The starting design was a 63-residue minibinder set against HypA, a hydrogenase maturation factor from Desulfotomaculum sp. It lay with its second strand along an exposed strand of the target, extending the target's sheet. All structures and binding outcomes described here came from computation, and none was measured in an experiment.

Target sequence: MHETALIAEVLKTVRQSALENNLPKVTKIKLAIGKLSMALPEALIFAFQVLKKGTICEEAELEIESKEIILQCLDCTQEFRSQDYNFSCPFCARSRIKIIQGRELHIISFEGEENELGSNCGSTLIKSQ

Starting binder sequence: MLLYRDGDERVAVVPVRQDGRLVVFFLRYREDADPRRPVAAQLRERVPGVDLAEALRHARRVQ

A model of the two together, with the target as the first chain:
Amino acid sequence: MHETALIAEVLKTVRQSALENNLPKVTKIKLAIGKLSMALPEALIFAFQVLKKGTICEEAELEIESKEIILQCLDCTQEFRSQDYNFSCPFCARSRIKIIQGRELHIISFEGEENELGSNCGSTLIKSQ
Amino acid sequence: MLLYRDGDERVAVVPVRQDGRLVVFFLRYREDADPRRPVAAQLRERVPGVDLAEALRHARRVQ
């Protein structure tokens, strides 16, 4: 995983979606980042600070929601958390597992403030969505 | 406003307006083969104050 490439794709997606929704300024972007993604939060934040410049996200903050590892044993079907990358089932000791949570690399949401129509810094014909 | 696929999931892009703010959610759900589970029942309930069934009826698909 290259954190810069991930942030570039996030910003591209957010800017396109903001345009479609007539949002001129983005103030916050929230990401889900799973512990199995191996993306480092500090590296994501650094890439964001660099790549947001000169865009509608320039003043935006990045919020990262870290997702814990949740596994399901394929033999006894019980779900359990893993913190040490130990994939052995604590109930039956077998290691046939399915990853339920922990691989997230995606956008949860973004937000911004809409322009005030009719603020009249000039004579503007108003069309809102 | 976008509905697209991401691996085994679909993503609904849902704009929500509240108090002069716009929040755009990227709601994830699995495309199930079970016809008894409507899409709205597959979404998480972590979007307070949003009528998800209404929002999904107005979402459009992107190829």
């Amino acid at each position: 995983m290259h954190e810069t490439a991930l942030i570039a794709e996030v910003l591209k997606t957010v800017r396109q979606s903001a345009l479609e929704n007539n949002l001129p300024k983005v103030t916050k972007i929230k990401l889900a980042i799973g512990k199995l993604s191996m993306a480092l939060p500090e590296a994501l934040i650094f890439a964001f600070q660099v790549l947001k410049k000169g865009t509608i996200c320039e003043e935006a903050e990045l919020e990262i929601e870290s997702k814990e590892i949740i596994l399901q044993c394929l033999d006894c079907t019980q779900e359990f958390r893993s913190q040490d990358y130990n994939f052995s089932c604590p109930f039956c000791a077998r290691s046939r597992i399915k990853i339920i949570q922990g691989r997230e690399l995606h956008i949860i949401s973004f937000e911004g403030e809409e322009n005030e129509l009719g603020s009249n810094c000039g004579s503007t014909l108003i069309k809102s969505q | 406003m976008l509905l697209y696929r991401d691996g085994d999931e679909r993503v609904a892009v849902v704009p929500v307006r509240q108090d002069g703010r716009l929040v755009v959610f990227f709601l994830r759900y699995r495309e199930d083969a079970d016809p008894r589970r409507p899409v709205a029942a597959q979404l998480r309930e972590r979007v307070p104050g949003v009528d998800l069934a209404e929002a999904l009826r107005h979402a459009r698909r992107v190829q």

Backbone hydrogen bonds joined binder G20, L22, V24 and F26 to target E114, G112, F110 and I108, respectively. Among the binder's side chains, L22 rested against target N21, L23 and E114, V24 against F110, and F26 against T13, I107, I108 and F110. Binder R17 and R21 formed salt bridges with the glutamates at the end of the target strand, while R46, on the binder's first helix, reached target E65. Each round applied one or more swaps to the parent sequence, meaning the best design up to that point.

Round 1 tried R21Q on the binder's second strand, where the arginine had formed salt bridges with target E111 and E113 and a hydrogen bond with T27. In the model, this swap appeared to impair binding severely, and it was dropped. The variant could not be placed reliably on the target. Glutamine can donate hydrogen bonds but is shorter and uncharged, so the loss of a long, positive side chain beside this acidic patch was a likely cause.

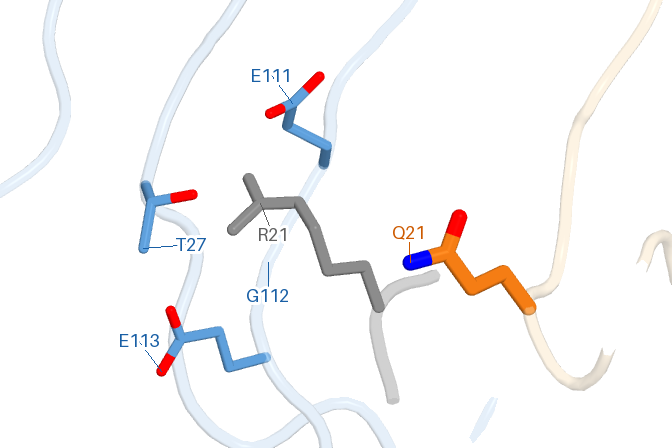
R21Q near target T27, E111, G112 and E113, with the variant overlaid on the earlier pose, the old side chain in gray, the new one in orange and target residues in blue. Only one of the repeated predictions is pictured each time, with dashes for its possible hydrogen bonds; the description keeps to bonds found in a majority of the models.

Round 2 tried M1L at the binder's N-terminus, where the methionine had only grazed target N21. The swap left an about equally good binder by prediction, and the parent sequence stayed. The binder settled somewhat differently, and the leucine made no lasting contact with the target. The original touch had probably contributed little.

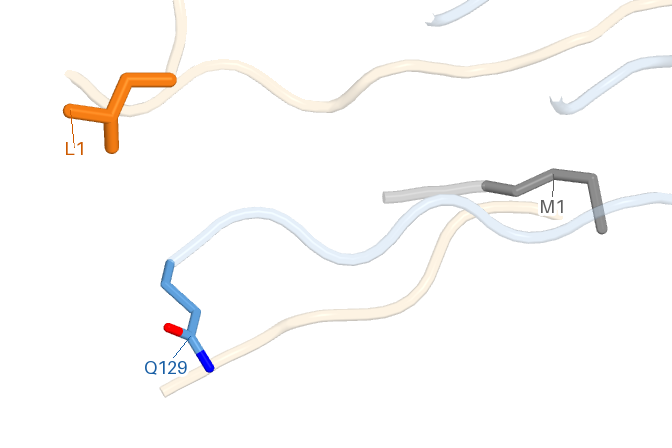
M1L near target Q129, with the old binder overlaid on the new pose.

Round 3 combined R17Y/V23P/V24L/F26M. On the binder's first strand, R17 had paired with target E114. On the second, V23 had leaned on target E111, while V24 and F26 had supplied backbone hydrogen bonds and nonpolar contact around I108 and F110. The variant's affinity was estimated to be far lower than that of the parent sequence, and it was discarded. No dependable bound arrangement emerged. Proline lacks a backbone NH and fits poorly within a strand, and tyrosine cannot form the arginine's salt bridge, but no single swap could be blamed.

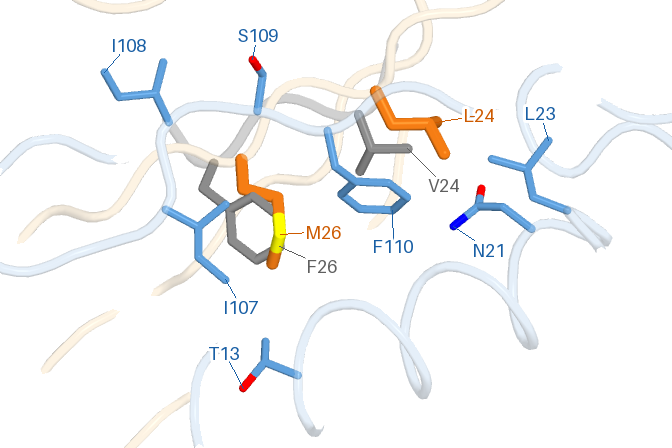
The V24L and F26M swaps with target T13, N21, L23 and I107 through F110.

Round 4 tried L2A in the binder's N-terminal loop, where the leucine had brushed target E20. With this swap, binding was expected to stay roughly level, so the parent sequence was retained. The alanine had no persistent contact with the target. A glancing encounter between a leucine and a glutamate had presumably offered little to lose.

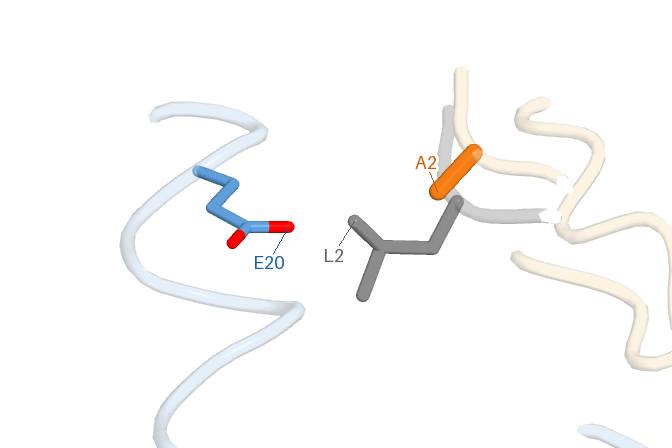
L2A beside target E20.

Round 5 tried V23H on the binder's second strand, where the valine had rested against target E111. As modeled, the swap appeared to leave binding essentially unaffected, and it was not kept. The histidine lay against E111 too, and binder R17 gained a hydrogen bond to the backbone of target N21. Next to a charged residue, this position seemed able to accept a polar ring as readily as a small nonpolar group.

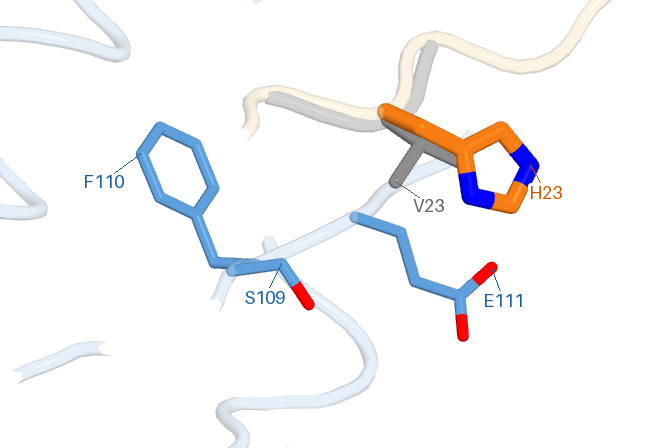
V23H with target S109, F110 and E111.

Round 6 combined P15F/L22V/F25A/R46N. Binder P15 had touched target N21, L22 had sat against N21, L23 and E114, and F25 had covered S109. R46 had paired with target E65 while lying near the similarly charged K67. The swaps left a weaker binder in the prediction and were set aside. The binder moved, with F15 still against target N21 and V22 keeping its backbone bond to G112 but losing N21. Binder A25 only skimmed target I108 and S109, and N46 gave up the salt bridge for faint contacts with K30 and I108. Shortening several interface side chains plausibly loosened the fit, though their separate effects were unresolved.

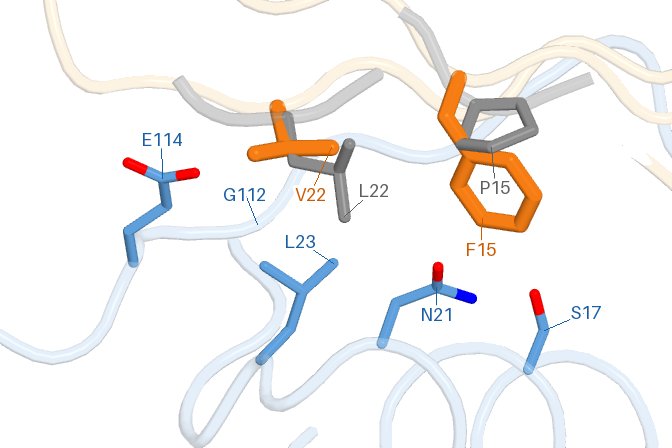
The P15F and L22V swaps with target S17, N21, L23, G112 and E114.

Round 7 tried P35V in the binder's first helix, where the proline had made no regular contact with the target. The variant's affinity was estimated to be higher than that of the parent sequence, and P35V was carried forward. The valine also stayed clear of the target. The only new feature was that binder R46 came near target K30, a pairing of like charges, so the contacts did not explain the gain. Replacing proline might have adjusted the binder's own helix.

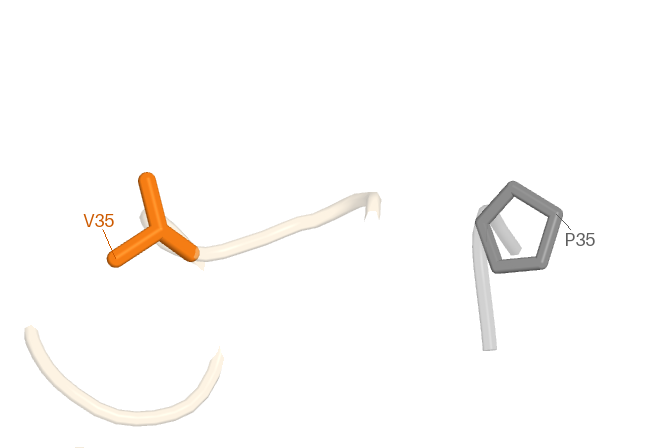
P35V with the old binder overlaid on the new pose and no target residue close enough to draw.

Round 8 combined L3V/L22I/V24L/R60L. Binder L3 had been off the interface, and R60, on the third strand, had lightly touched target E20. L22 and V24 had been bonded through their backbones to target G112 and F110, with their side chains against L23, F110 and nearby residues. Binding was expected to decrease sharply, and the parent sequence stood. In the altered pose both backbone bonds survived and L24 reached target N21, but I22 lost N21 and E114. Binder R17 and G20 also let go of target E114, and neither V3 nor L60 engaged the target. The reshaped side chains at 22 and 24 may have pried that end of the pairing loose, although neither was tested alone.

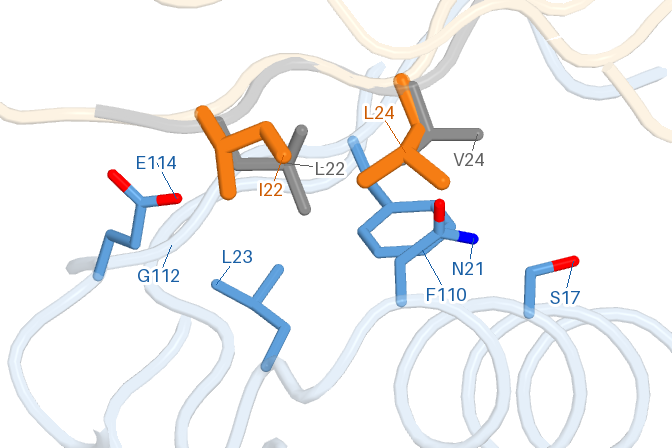
The L22I and V24L swaps with target S17, N21, L23, F110, G112 and E114.

Round 9 tried A59M in a loop near the binder's C-terminus, where the alanine had no consistent contact with the target. The modeled swap appeared to enhance binding, and it joined P35V in the parent sequence. The methionine did not engage the target either, leaving the result unexplained by interface contacts. A longer nonpolar side chain could have improved packing within the binder, but that was conjecture.

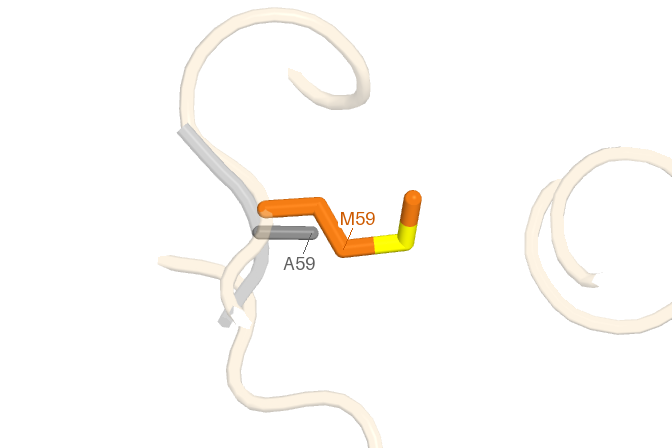
A59M, with no target residue near enough to be shown.

Round 10 tried Y4V in the binder's N-terminal loop, where the tyrosine had lain against target L105. The swap left a binder predicted to be about as good, and it was not adopted. The valine no longer reached the target, suggesting that the ring's contact with L105 was dispensable.

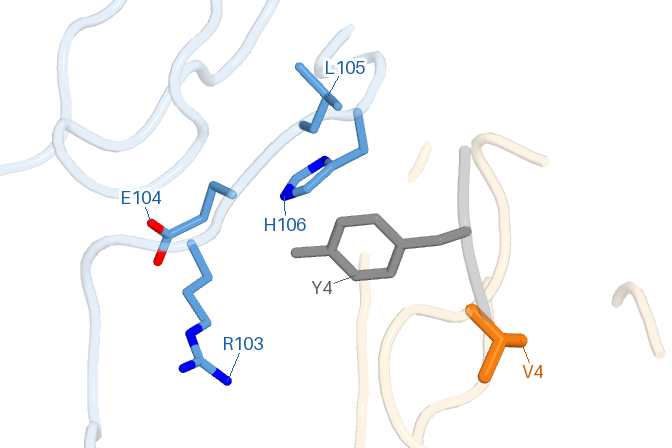
Y4V with target R103, E104, L105 and H106.

Round 11 tried Q18L on the binder's first strand, where the glutamine had not been in steady reach of the target. The variant's affinity was estimated to be close to that of the parent sequence, which remained in place. The leucine likewise found no partner, which probably explained why trading a polar side chain for a nonpolar one mattered so little.

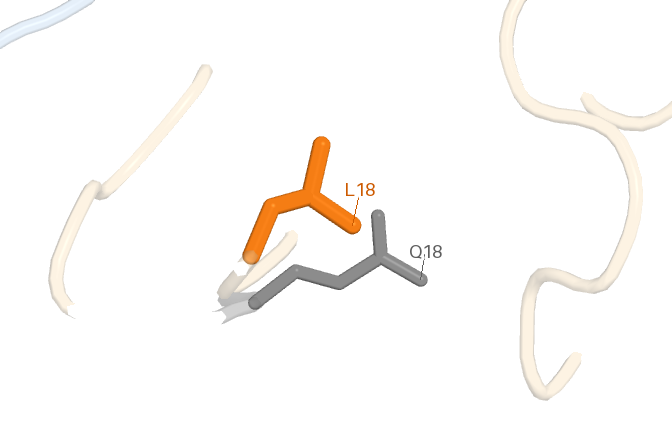
Q18L, with no target residue within drawing range.

Round 12 combined V13N/P15F/R21K/L22Y. Binder V13 and P15 had grazed target S17 and N21, respectively. R21 had held target T27, E111 and E113, and L22 had nestled against N21, L23 and E114. Binding was expected to fall far below that of the parent sequence, and the swaps were rejected. The binder was repositioned, with N13 against target Q129 and F15 against N21, L23 and K127. Binder Y22 lost target N21 but added a hydrogen bond to E114, while K21 merely brushed E111 and G112, forming no salt bridge. Together with round 1, this suggested that position 21 needed arginine's reach and broad charged tip, though the accompanying swaps could also have been responsible.

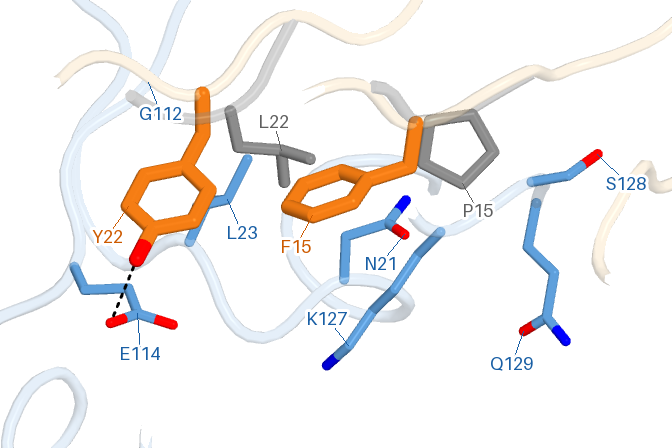
The P15F and L22Y swaps with target N21, L23, G112, E114 and K127 through Q129.

Round 13 tried Y4K, again replacing the binder tyrosine that had rested on target L105. In the model, the swap appeared to make little difference to binding, and the parent sequence was unchanged. The lysine made no stable contact, while binder R60 gained a salt bridge with target E20. As with valine, losing the ring seemed to cost little.

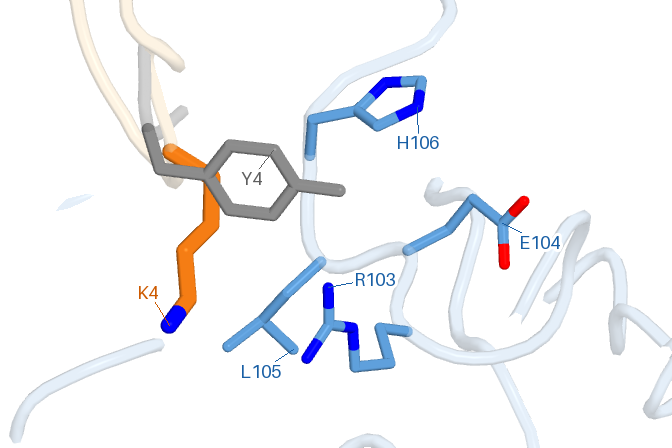
Y4K with target R103, E104, L105 and H106.

Round 14 combined Y4K/Q18L/F26L/P38E. Binder Y4 had touched target L105, whereas Q18 and the helix residue P38 had been away from the interface. F26 had contacted target T13, I107 and F110 and bonded through its backbone to I108. The swaps left a stronger binder by prediction, and all were carried forward. L26 kept the backbone bond and the F110 contact but lost T13 and I107, and binder V24 now reached target N21. K4, L18 and E38 stayed off the target. Since Y4K and Q18L had each been neutral alone, the gain might have come from F26L, P38E or the combination. A smaller residue at 26 could have let the strand settle, or removing a proline could have helped the helix.

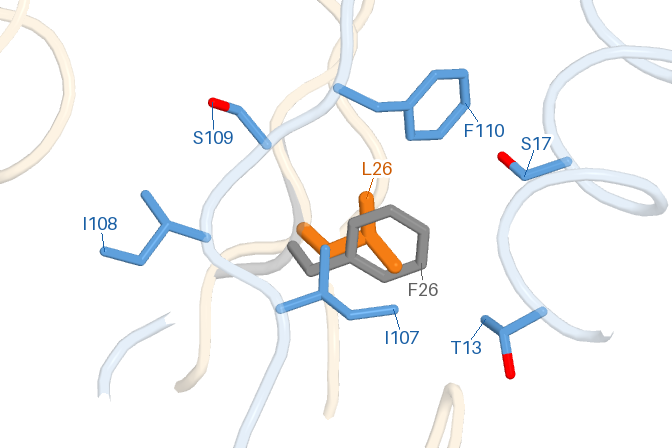
F26L with target T13, S17 and I107 through F110.

Round 15 combined V13A/G20K/F25V/R46K. Binder V13 had lightly touched target S17 and N21, G20 had skimmed E113, and F25 had covered S109. R46 had paired with target E65 and lain against I108, close to K30 and K67. The variant's affinity was estimated to be far lower than that of the parent sequence, and it was abandoned. A13, K20 and V25 made only marginal contacts, and K46 had no lasting partner. Binder L26 lost target F110, although P15 and R60 came to rest against N21 and E20. Thinner contact around target I108 to F110 and the missing salt bridge were plausible causes, but they could not be separated.

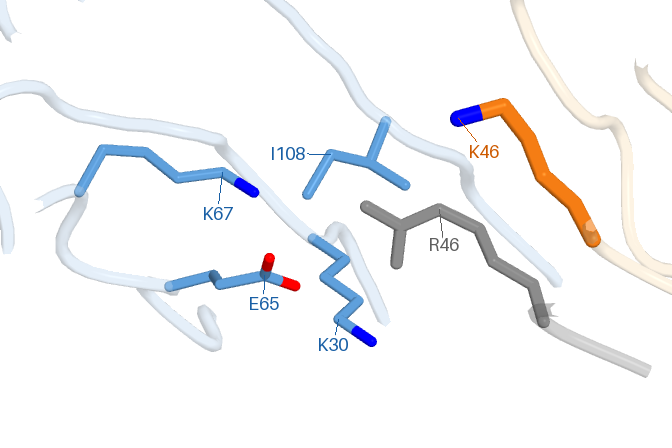
R46K with target K30, E65, K67 and I108.

Round 16 tried F25I on the binder's second strand, where the ring had lain over target S109. Binding was expected to decrease relative to the parent sequence, and the swap was not kept. Like alanine and valine before it, isoleucine only grazed target I108 and S109. Binder P15 gained contact with target N21, but R46 lost its salt bridge to E65 and moved away from K30 and K67. The broad, flat ring probably covered the target strand better and may also have helped position R46.

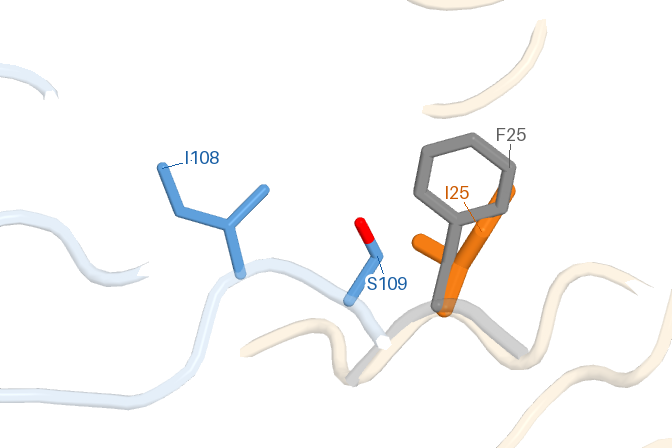
F25I with target I108 and S109.

The best design overall came from round 14 and carried Y4K/Q18L/F26L/P35V/P38E/A59M. It was predicted to bind far better than the starting design, with a confidently modeled interface.

Final binder sequence: MLLKRDGDERVAVVPVRLDGRLVVFLLRYREDADVRREVAAQLRERVPGVDLAEALRHMRRVQ

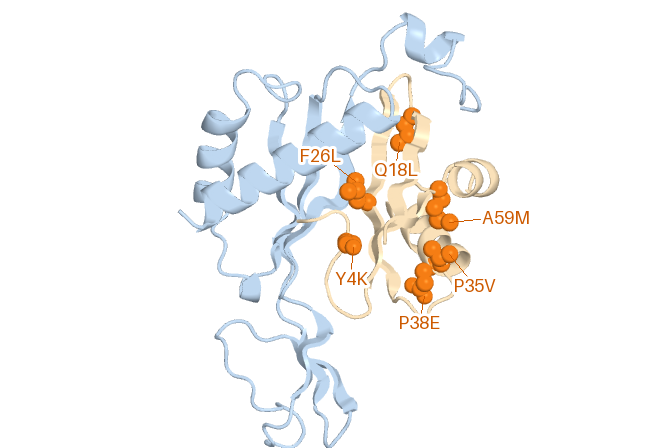
The final complex, with the target in pale blue, the binder in pale orange and the side chains that differ from the start as orange spheres.

The predictions favored a binder that paired with the target's exposed strand, with binder L22, V24 and L26 bonded through their backbones to target G112, F110 and I108. They favored leucine at 22 against target L23 and E114, and valine at 24 against N21 and F110, although alternatives at both were tried only in combinations. Position 25 preferred an aromatic ring over target S109, while leucine sufficed at 26 and either valine or histidine suited 23.

Around this core, the best model used binder arginines to meet target glutamates: R17 with E114, R21 with E111, R46 with E65 and R60 with E20. The case was clearest for R21. Binder R28 lay against target H106, and the first three binder residues touched E9, T13 and L105, though earlier swaps at 1, 2 and 4 had changed little. The predictions argued against neutralizing R21 or replacing F25 with a smaller aliphatic residue. Less directly, they disfavored lysine at 21 or 46, reshaping 22 and 24, and proline within the pairing strand. Positions away from the target also deserved attention, since P35V and A59M each improved predicted binding without touching it.